User: The target is a DUF2063 domain-containing protein from Gammaproteobacteria.

Target sequence: MPAPDSFRDIQYHFTRHLRDPEHEPAPADVEDRRMAIYRRLLFNNVANFIANAFPVLRSLVDDERWQMMMRDYFRNHQATNPLFPQMPTEFLKYLEQERDAQDDPPWMPELAHYEWLETATAIDPREIDMTGIDADGDLLAGVPVLSPLANPVAYTWPVHQLGPDNLPQVAPEQPTYLVVYRNVEDRVGFMELNPVTARLVDLIQSGDGTGQQHIEQIIGEINHPNPEAVMSGGQQALQRLHQCNILLGTRI

Starting binder: RRRRERRKELLKRLRSLFSDVLRRVIRIFRNGPDMDDEEFEKELQKVLDDANEDFRDILKKLR

Model: Every structure and effect described here is a computed prediction, unconfirmed by experiment.

User: What happens on mutating the binder's valine 25 to threonine and glutamine 45 to tryptophan?

Model: The valine touches target Phe14 and Tyr38, and the glutamine target Leu41. The pair is predicted to be harmless, leaving the starting binder as the current lead. Both replacements keep those partners, threonine probably because it resembles valine in shape.

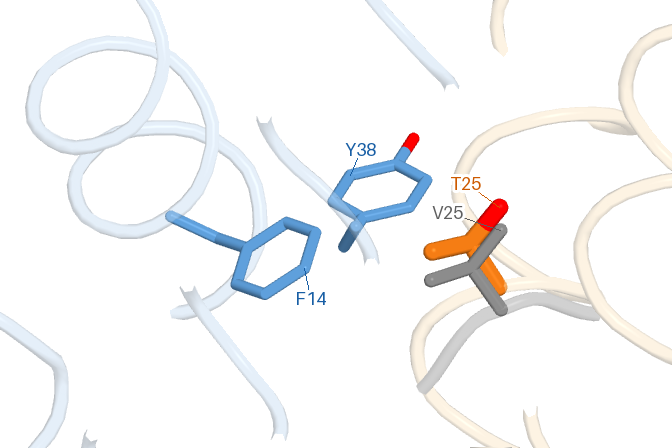
Valine 25 to threonine beside target Phe14 and Tyr38, with the old side chain gray, the new orange and target residues blue. Here and below, any dashes link polar atoms that lie close in one sampled model; a bond that most other predictions lack is treated as absent in the text.

User: What about isoleucine 26 to serine with glycine 32 to glutamate?

Model: The isoleucine meets target Ile10, while the glycine's backbone hydrogen-bonds to target Arg34. This variant comes out level in the prediction and is set aside. Serine gives up Ile10, but the backbone bond, which needs no particular side chain, survives.

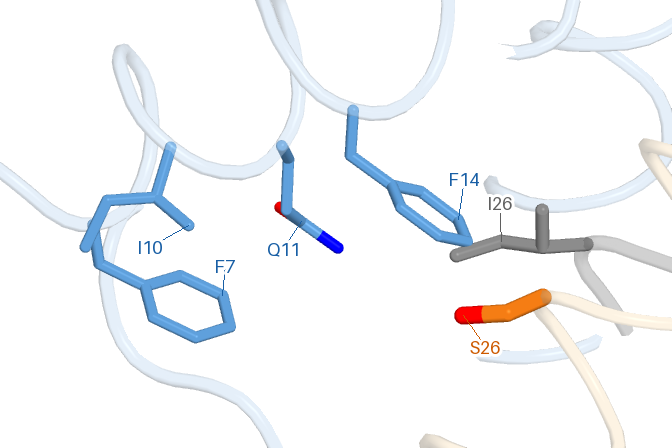
Isoleucine 26 to serine, with target Phe7, Ile10, Gln11 and Phe14.

User: And arginine 30 to glutamate with aspartate 36 to threonine?

Model: The originals only graze target Ile10 and Arg34, respectively. The prediction is essentially unchanged, so the current lead stays. Glutamate finds no lasting partner and threonine still grazes Arg34, suggesting both positions are peripheral.

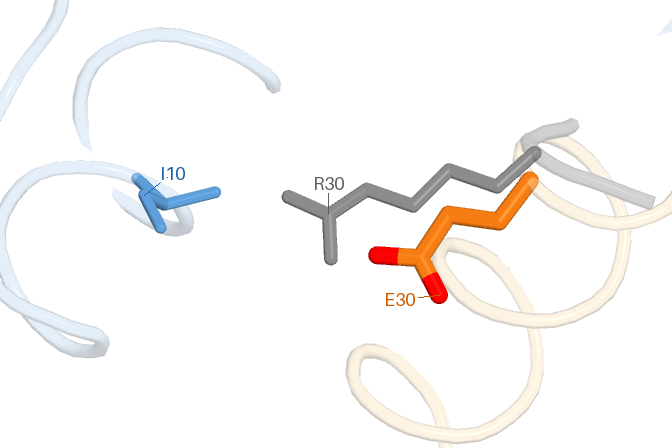
Arginine 30 to glutamate, with target Ile10.

User: How do leucine 22 to glutamate and arginine 56 to lysine fare?

Model: The leucine lies against target Gln11 and Phe14, the arginine against target Asn52. These mutations are predicted to be harmless but are not kept. Lysine preserves its contact, while glutamate loses the leucine's, which seem dispensable.

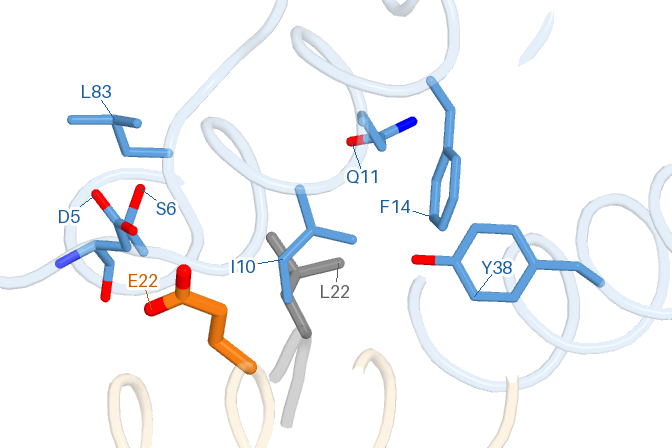
Leucine 22 to glutamate, with target residues including Gln11 and Phe14.

User: What about glutamine 45 to methionine with leucine 48 to alanine?

Model: The glutamine touches target Leu41, and the leucine nestles among target Tyr38, Leu41, Leu42 and Asn45. The variant comes out behind in the prediction and is dropped. Methionine retains Leu41, but alanine reaches only Asn45. Lost hydrophobic packing is the likely cause, though neither mutation is tested alone.

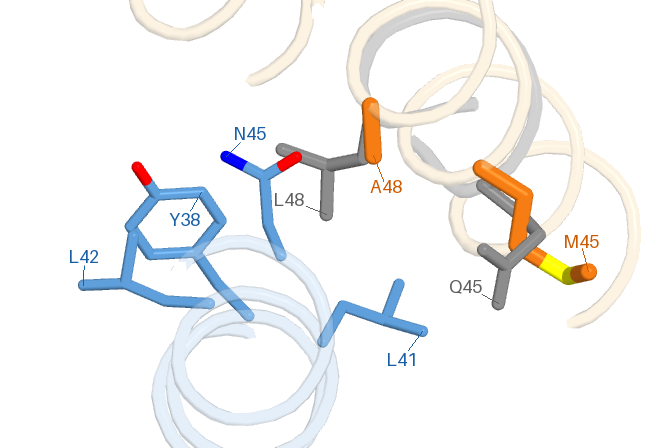
Leucine 48 to alanine and glutamine 45 to methionine, with target Tyr38, Leu41, Leu42 and Asn45.

User: And phenylalanine 18 to methionine with aspartate 49 to threonine?

Model: The ring contacts target Phe49, Leu83, Phe84 and Pro85; the aspartate brushes target Asn45. The prediction is level, and the current lead stands. Threonine still brushes Asn45, and methionine keeps all the ring's partners except Phe49, plausibly because it is also hydrophobic.

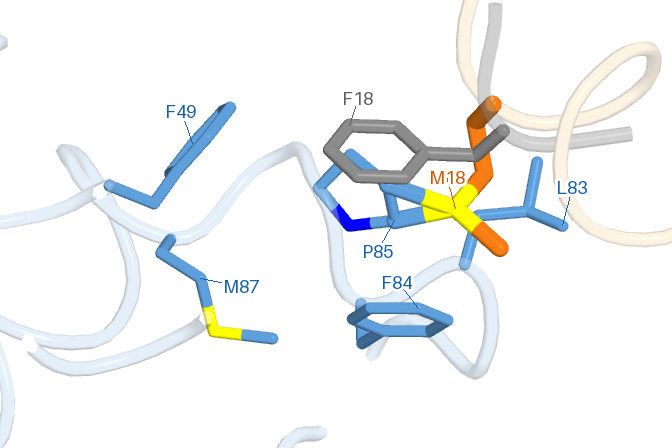
Phenylalanine 18 to methionine, with target Phe49, Leu83, Phe84 and Pro85.

User: What of phenylalanine 18 to lysine with glutamate 41 to aspartate?

Model: The ring occupies that same patch, while the glutamate touches target Ile37 and Leu41 and forms a salt bridge with Arg40. The pair is predicted to be harmless and is not adopted. Lysine shifts to target Asn81, so the ring's contacts appear optional. Aspartate keeps Ile37 and the bridge.

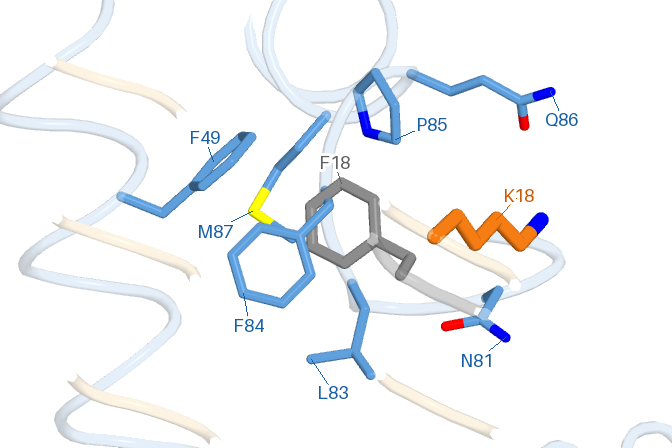
Phenylalanine 18 to lysine, with target residues including Phe49, Asn81 and Phe84.

User: How about leucine 11 to glutamate and leucine 44 to alanine?

Model: The first rests on target Ile123, the second on target Tyr38 and Leu41. The variant comes out level in the prediction, leaving the current lead in place. Both replacements make only faint contact, and the contacts do not explain why this costs so little.

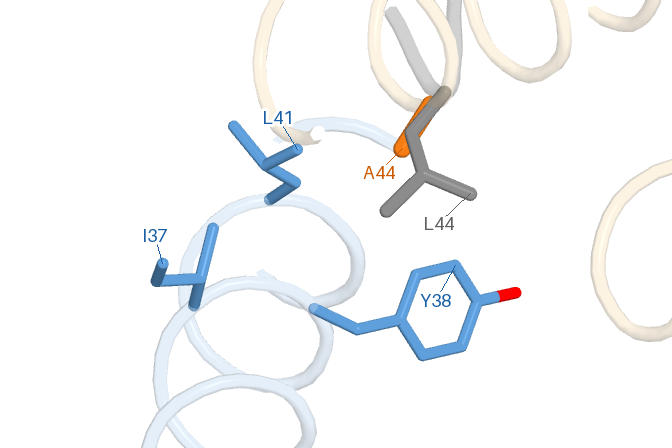
Leucine 44 to alanine, with target Ile37, Tyr38 and Leu41.

User: And asparagine 31 to glutamate with leucine 48 to phenylalanine?

Model: The asparagine has no stable partner; the leucine faces target Tyr38, Leu41, Leu42 and Asn45. Together the mutations are predicted to be helpful, and both enter the current lead. Phenylalanine meets the same residues, perhaps filling the space more fully. Glutamate makes no lasting contact, but its charge could contribute.

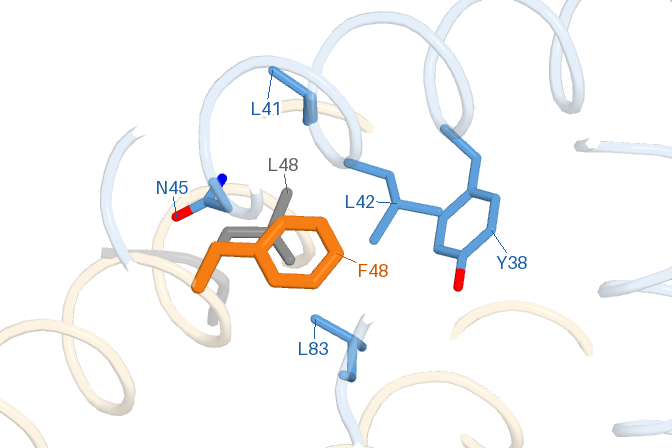
Leucine 48 to phenylalanine, with target Tyr38, Leu41, Leu42 and Asn45.

User: What about leucine 22 to glutamine with arginine 30 to glutamate?

Model: The leucine now touches target Gln11, and the arginine skims target Ile10. The prediction hardly moves, and neither mutation is kept. Both new side chains disengage, again suggesting these contacts matter little.

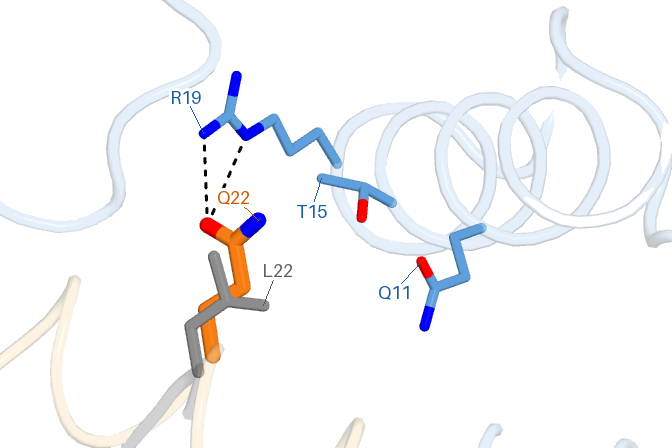
Leucine 22 to glutamine, with target Gln11, Thr15 and Arg19.

User: And leucine 11 to threonine with leucine 22 to isoleucine?

Model: These leucines contact target Ile123 and Gln11, respectively. The changes are predicted to be harmless, without displacing the current lead. Isoleucine loses Gln11, while threonine holds Ile123, possibly through its methyl group.

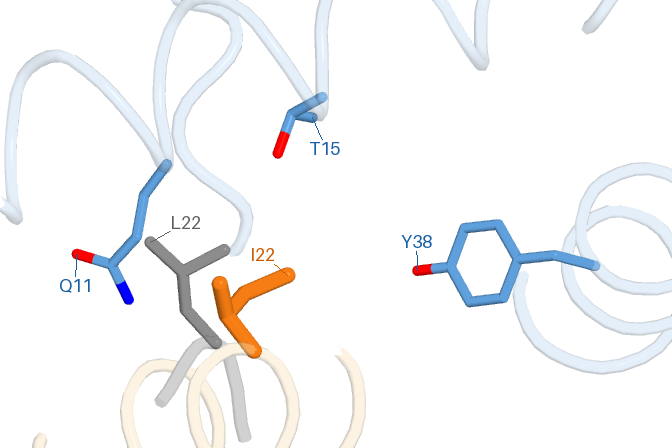
Leucine 22 to isoleucine, with target Gln11, Thr15 and Tyr38.

User: How do phenylalanine 18 to leucine and aspartate 37 to tryptophan fare?

Model: The phenylalanine touches target Leu83, Phe84 and Pro85. The aspartate, early in the binder's second helix, meets target Ile37 and forms salt bridges with Arg33 and Arg34. The pair is predicted to be harmful and is discarded. Leucine loses Pro85, and tryptophan lies against both arginines without balancing their charge. Since position 18 tolerates other replacements, the lost bridges are the likelier cause.

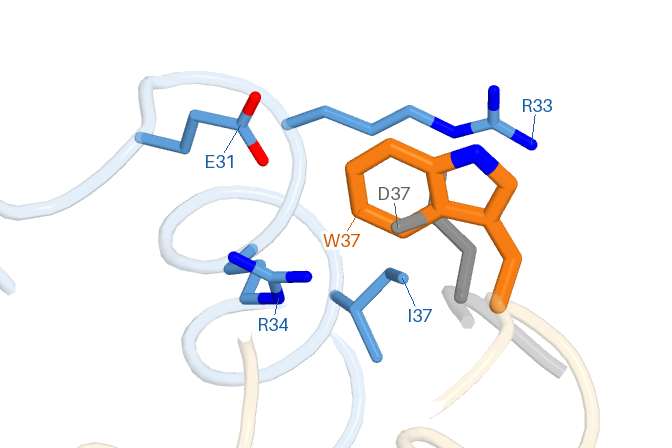
Aspartate 37 to tryptophan, with target Arg33, Arg34 and Ile37.

User: What of glutamate 41 to lysine with leucine 59 to alanine?

Model: The glutamate pairs with target Arg40 and touches Ile37; the leucine lightly brushes target Asn52, Ala53 and Thr119. This variant comes out far behind in the prediction and is dropped. Lysine touches target Ile37 and Leu41 but loses the bridge, and alanine loses contact. Repulsion from Arg40 is a plausible reason, although removing the leucine may also matter.

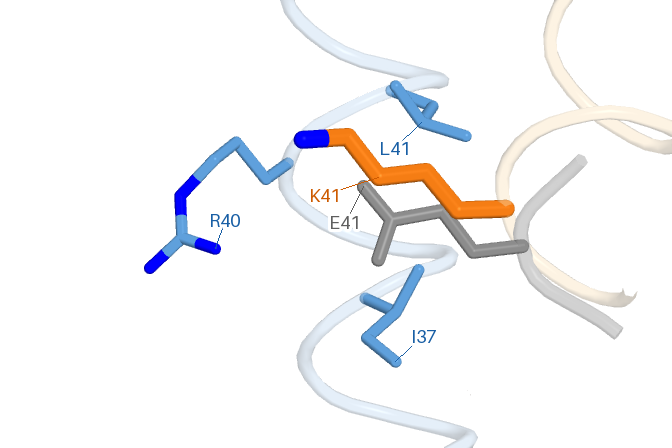
Glutamate 41 to lysine, with target Ile37, Arg40 and Leu41.

User: And leucine 11 to phenylalanine with glycine 32 to alanine?

Model: The leucine touches target Ile123, and the glycine's backbone bonds to target Arg34. The variant comes out ahead in the prediction and becomes the current lead. Phenylalanine spans target Ile123 and Pro125, alanine keeps the backbone bond, and binder Leu17 and Phe18 pick up target Phe49. Broader packing or alanine's preference for helices could be responsible.

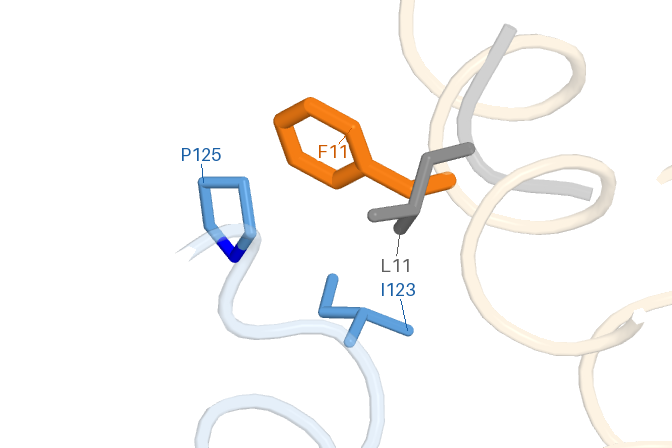
Leucine 11 to phenylalanine, with target Ile123 and Pro125.

User: How about arginine 7 to leucine and asparagine 52 to valine?

Model: The arginine contacts target Ala122 and Arg182 and pairs with Asp186. The asparagine hydrogen-bonds to target Asn45 and touches Phe49. These mutations are predicted to be harmless but are not retained. Leucine touches target Arg182 and Asp186, and valine target Asn48 and Phe49. Binder Arg4 takes over the salt bridge, which may compensate.

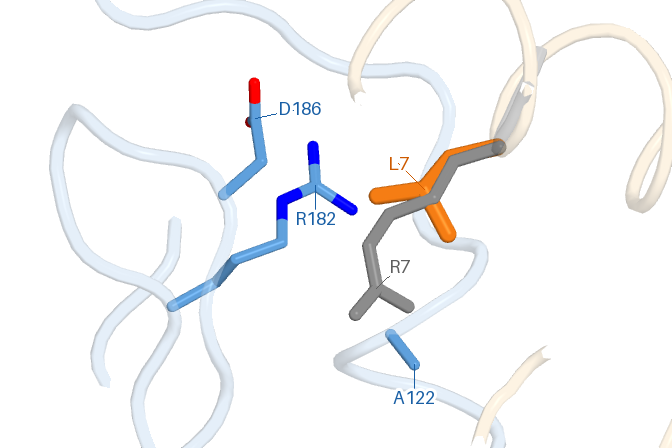
Arginine 7 to leucine, with target Ala122, Arg182 and Asp186.

User: What about alanine 51 to serine with asparagine 52 to aspartate?

Model: Both originals touch target Phe49, and the asparagine bonds to target Asn45. The pair is predicted to be helpful and joins the current lead. Serine now hydrogen-bonds to target Asn45, and aspartate to target Asn52. Engaging both amides may explain the gain, which cannot be assigned to either mutation alone.

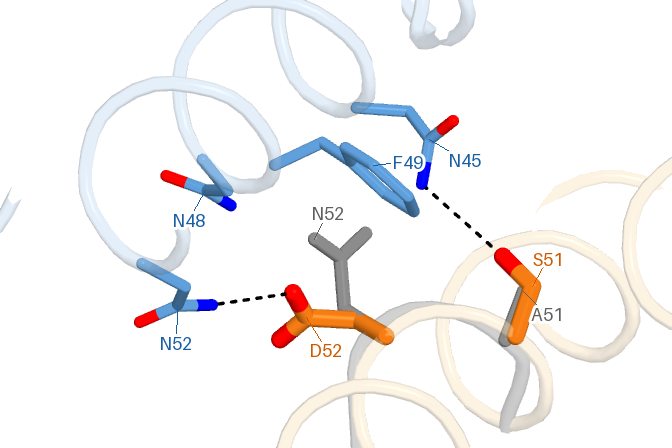
Asparagine 52 to aspartate and alanine 51 to serine, with target Asn45, Asn48, Phe49 and Asn52.

User: And phenylalanine 18 to alanine with arginine 30 to alanine?

Model: The ring now touches target Phe49, Phe84, Gln86 and Met87, while the arginine has no regular partner. The variant comes out level in the prediction, so the current lead stays. Binder Ala30 remains unengaged and Ala18 keeps only target Phe84, again suggesting the ring is dispensable.

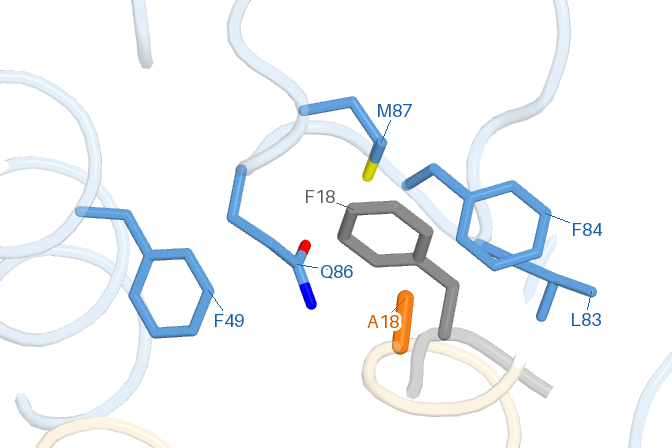
Phenylalanine 18 to alanine, with target Phe49, Phe84, Gln86 and Met87.

User: Which design is best overall, and what does this target want?

Model: The best predicted design is: RRRRERRKELFKRLRSLFSDVLRRVIRIFREAPDMDDEEFEKELQKVFDDSDEDFRDILKKLR

It carries Phe11, Glu31, Ala32, Phe48, Ser51 and Asp52, and comes out far ahead of the start, with a confidently predicted interface.

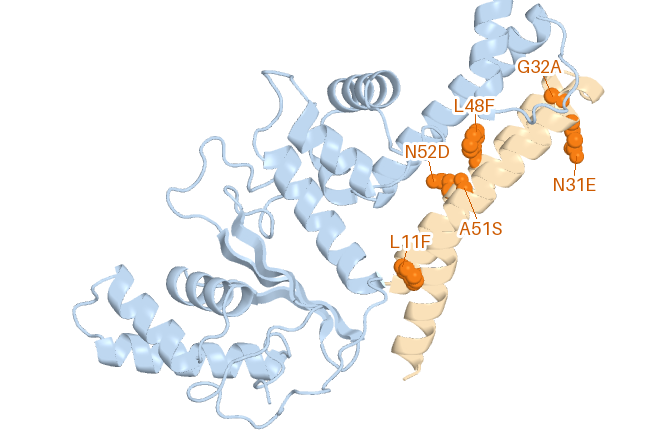
The final complex, with the target pale blue, the binder pale orange and side chains that differ from the start as orange spheres.

Because the mutations come in pairs, individual preferences are inferences. The predictions favor an interface carried largely by the binder's second helix. That means acidic side chains at position 37, facing target Arg33 and Arg34, and at 41, facing target Arg40. They favor a large hydrophobic residue such as phenylalanine at 48, against target Tyr38, Leu41 and Leu42, followed by small hydrogen-bonding residues at 51 and 52 for target Asn45 and Asn52.

On the binder's first helix, they favor phenylalanine at 11, over target Ile123 and Pro125, together with alanine at 32. Binder positions 18, 22 and 30 accept varied chemistry. The changes to avoid are trading the acid at 37 for a bulky neutral residue, shrinking 48 to alanine, and especially making 41 positive while trimming binder Leu59.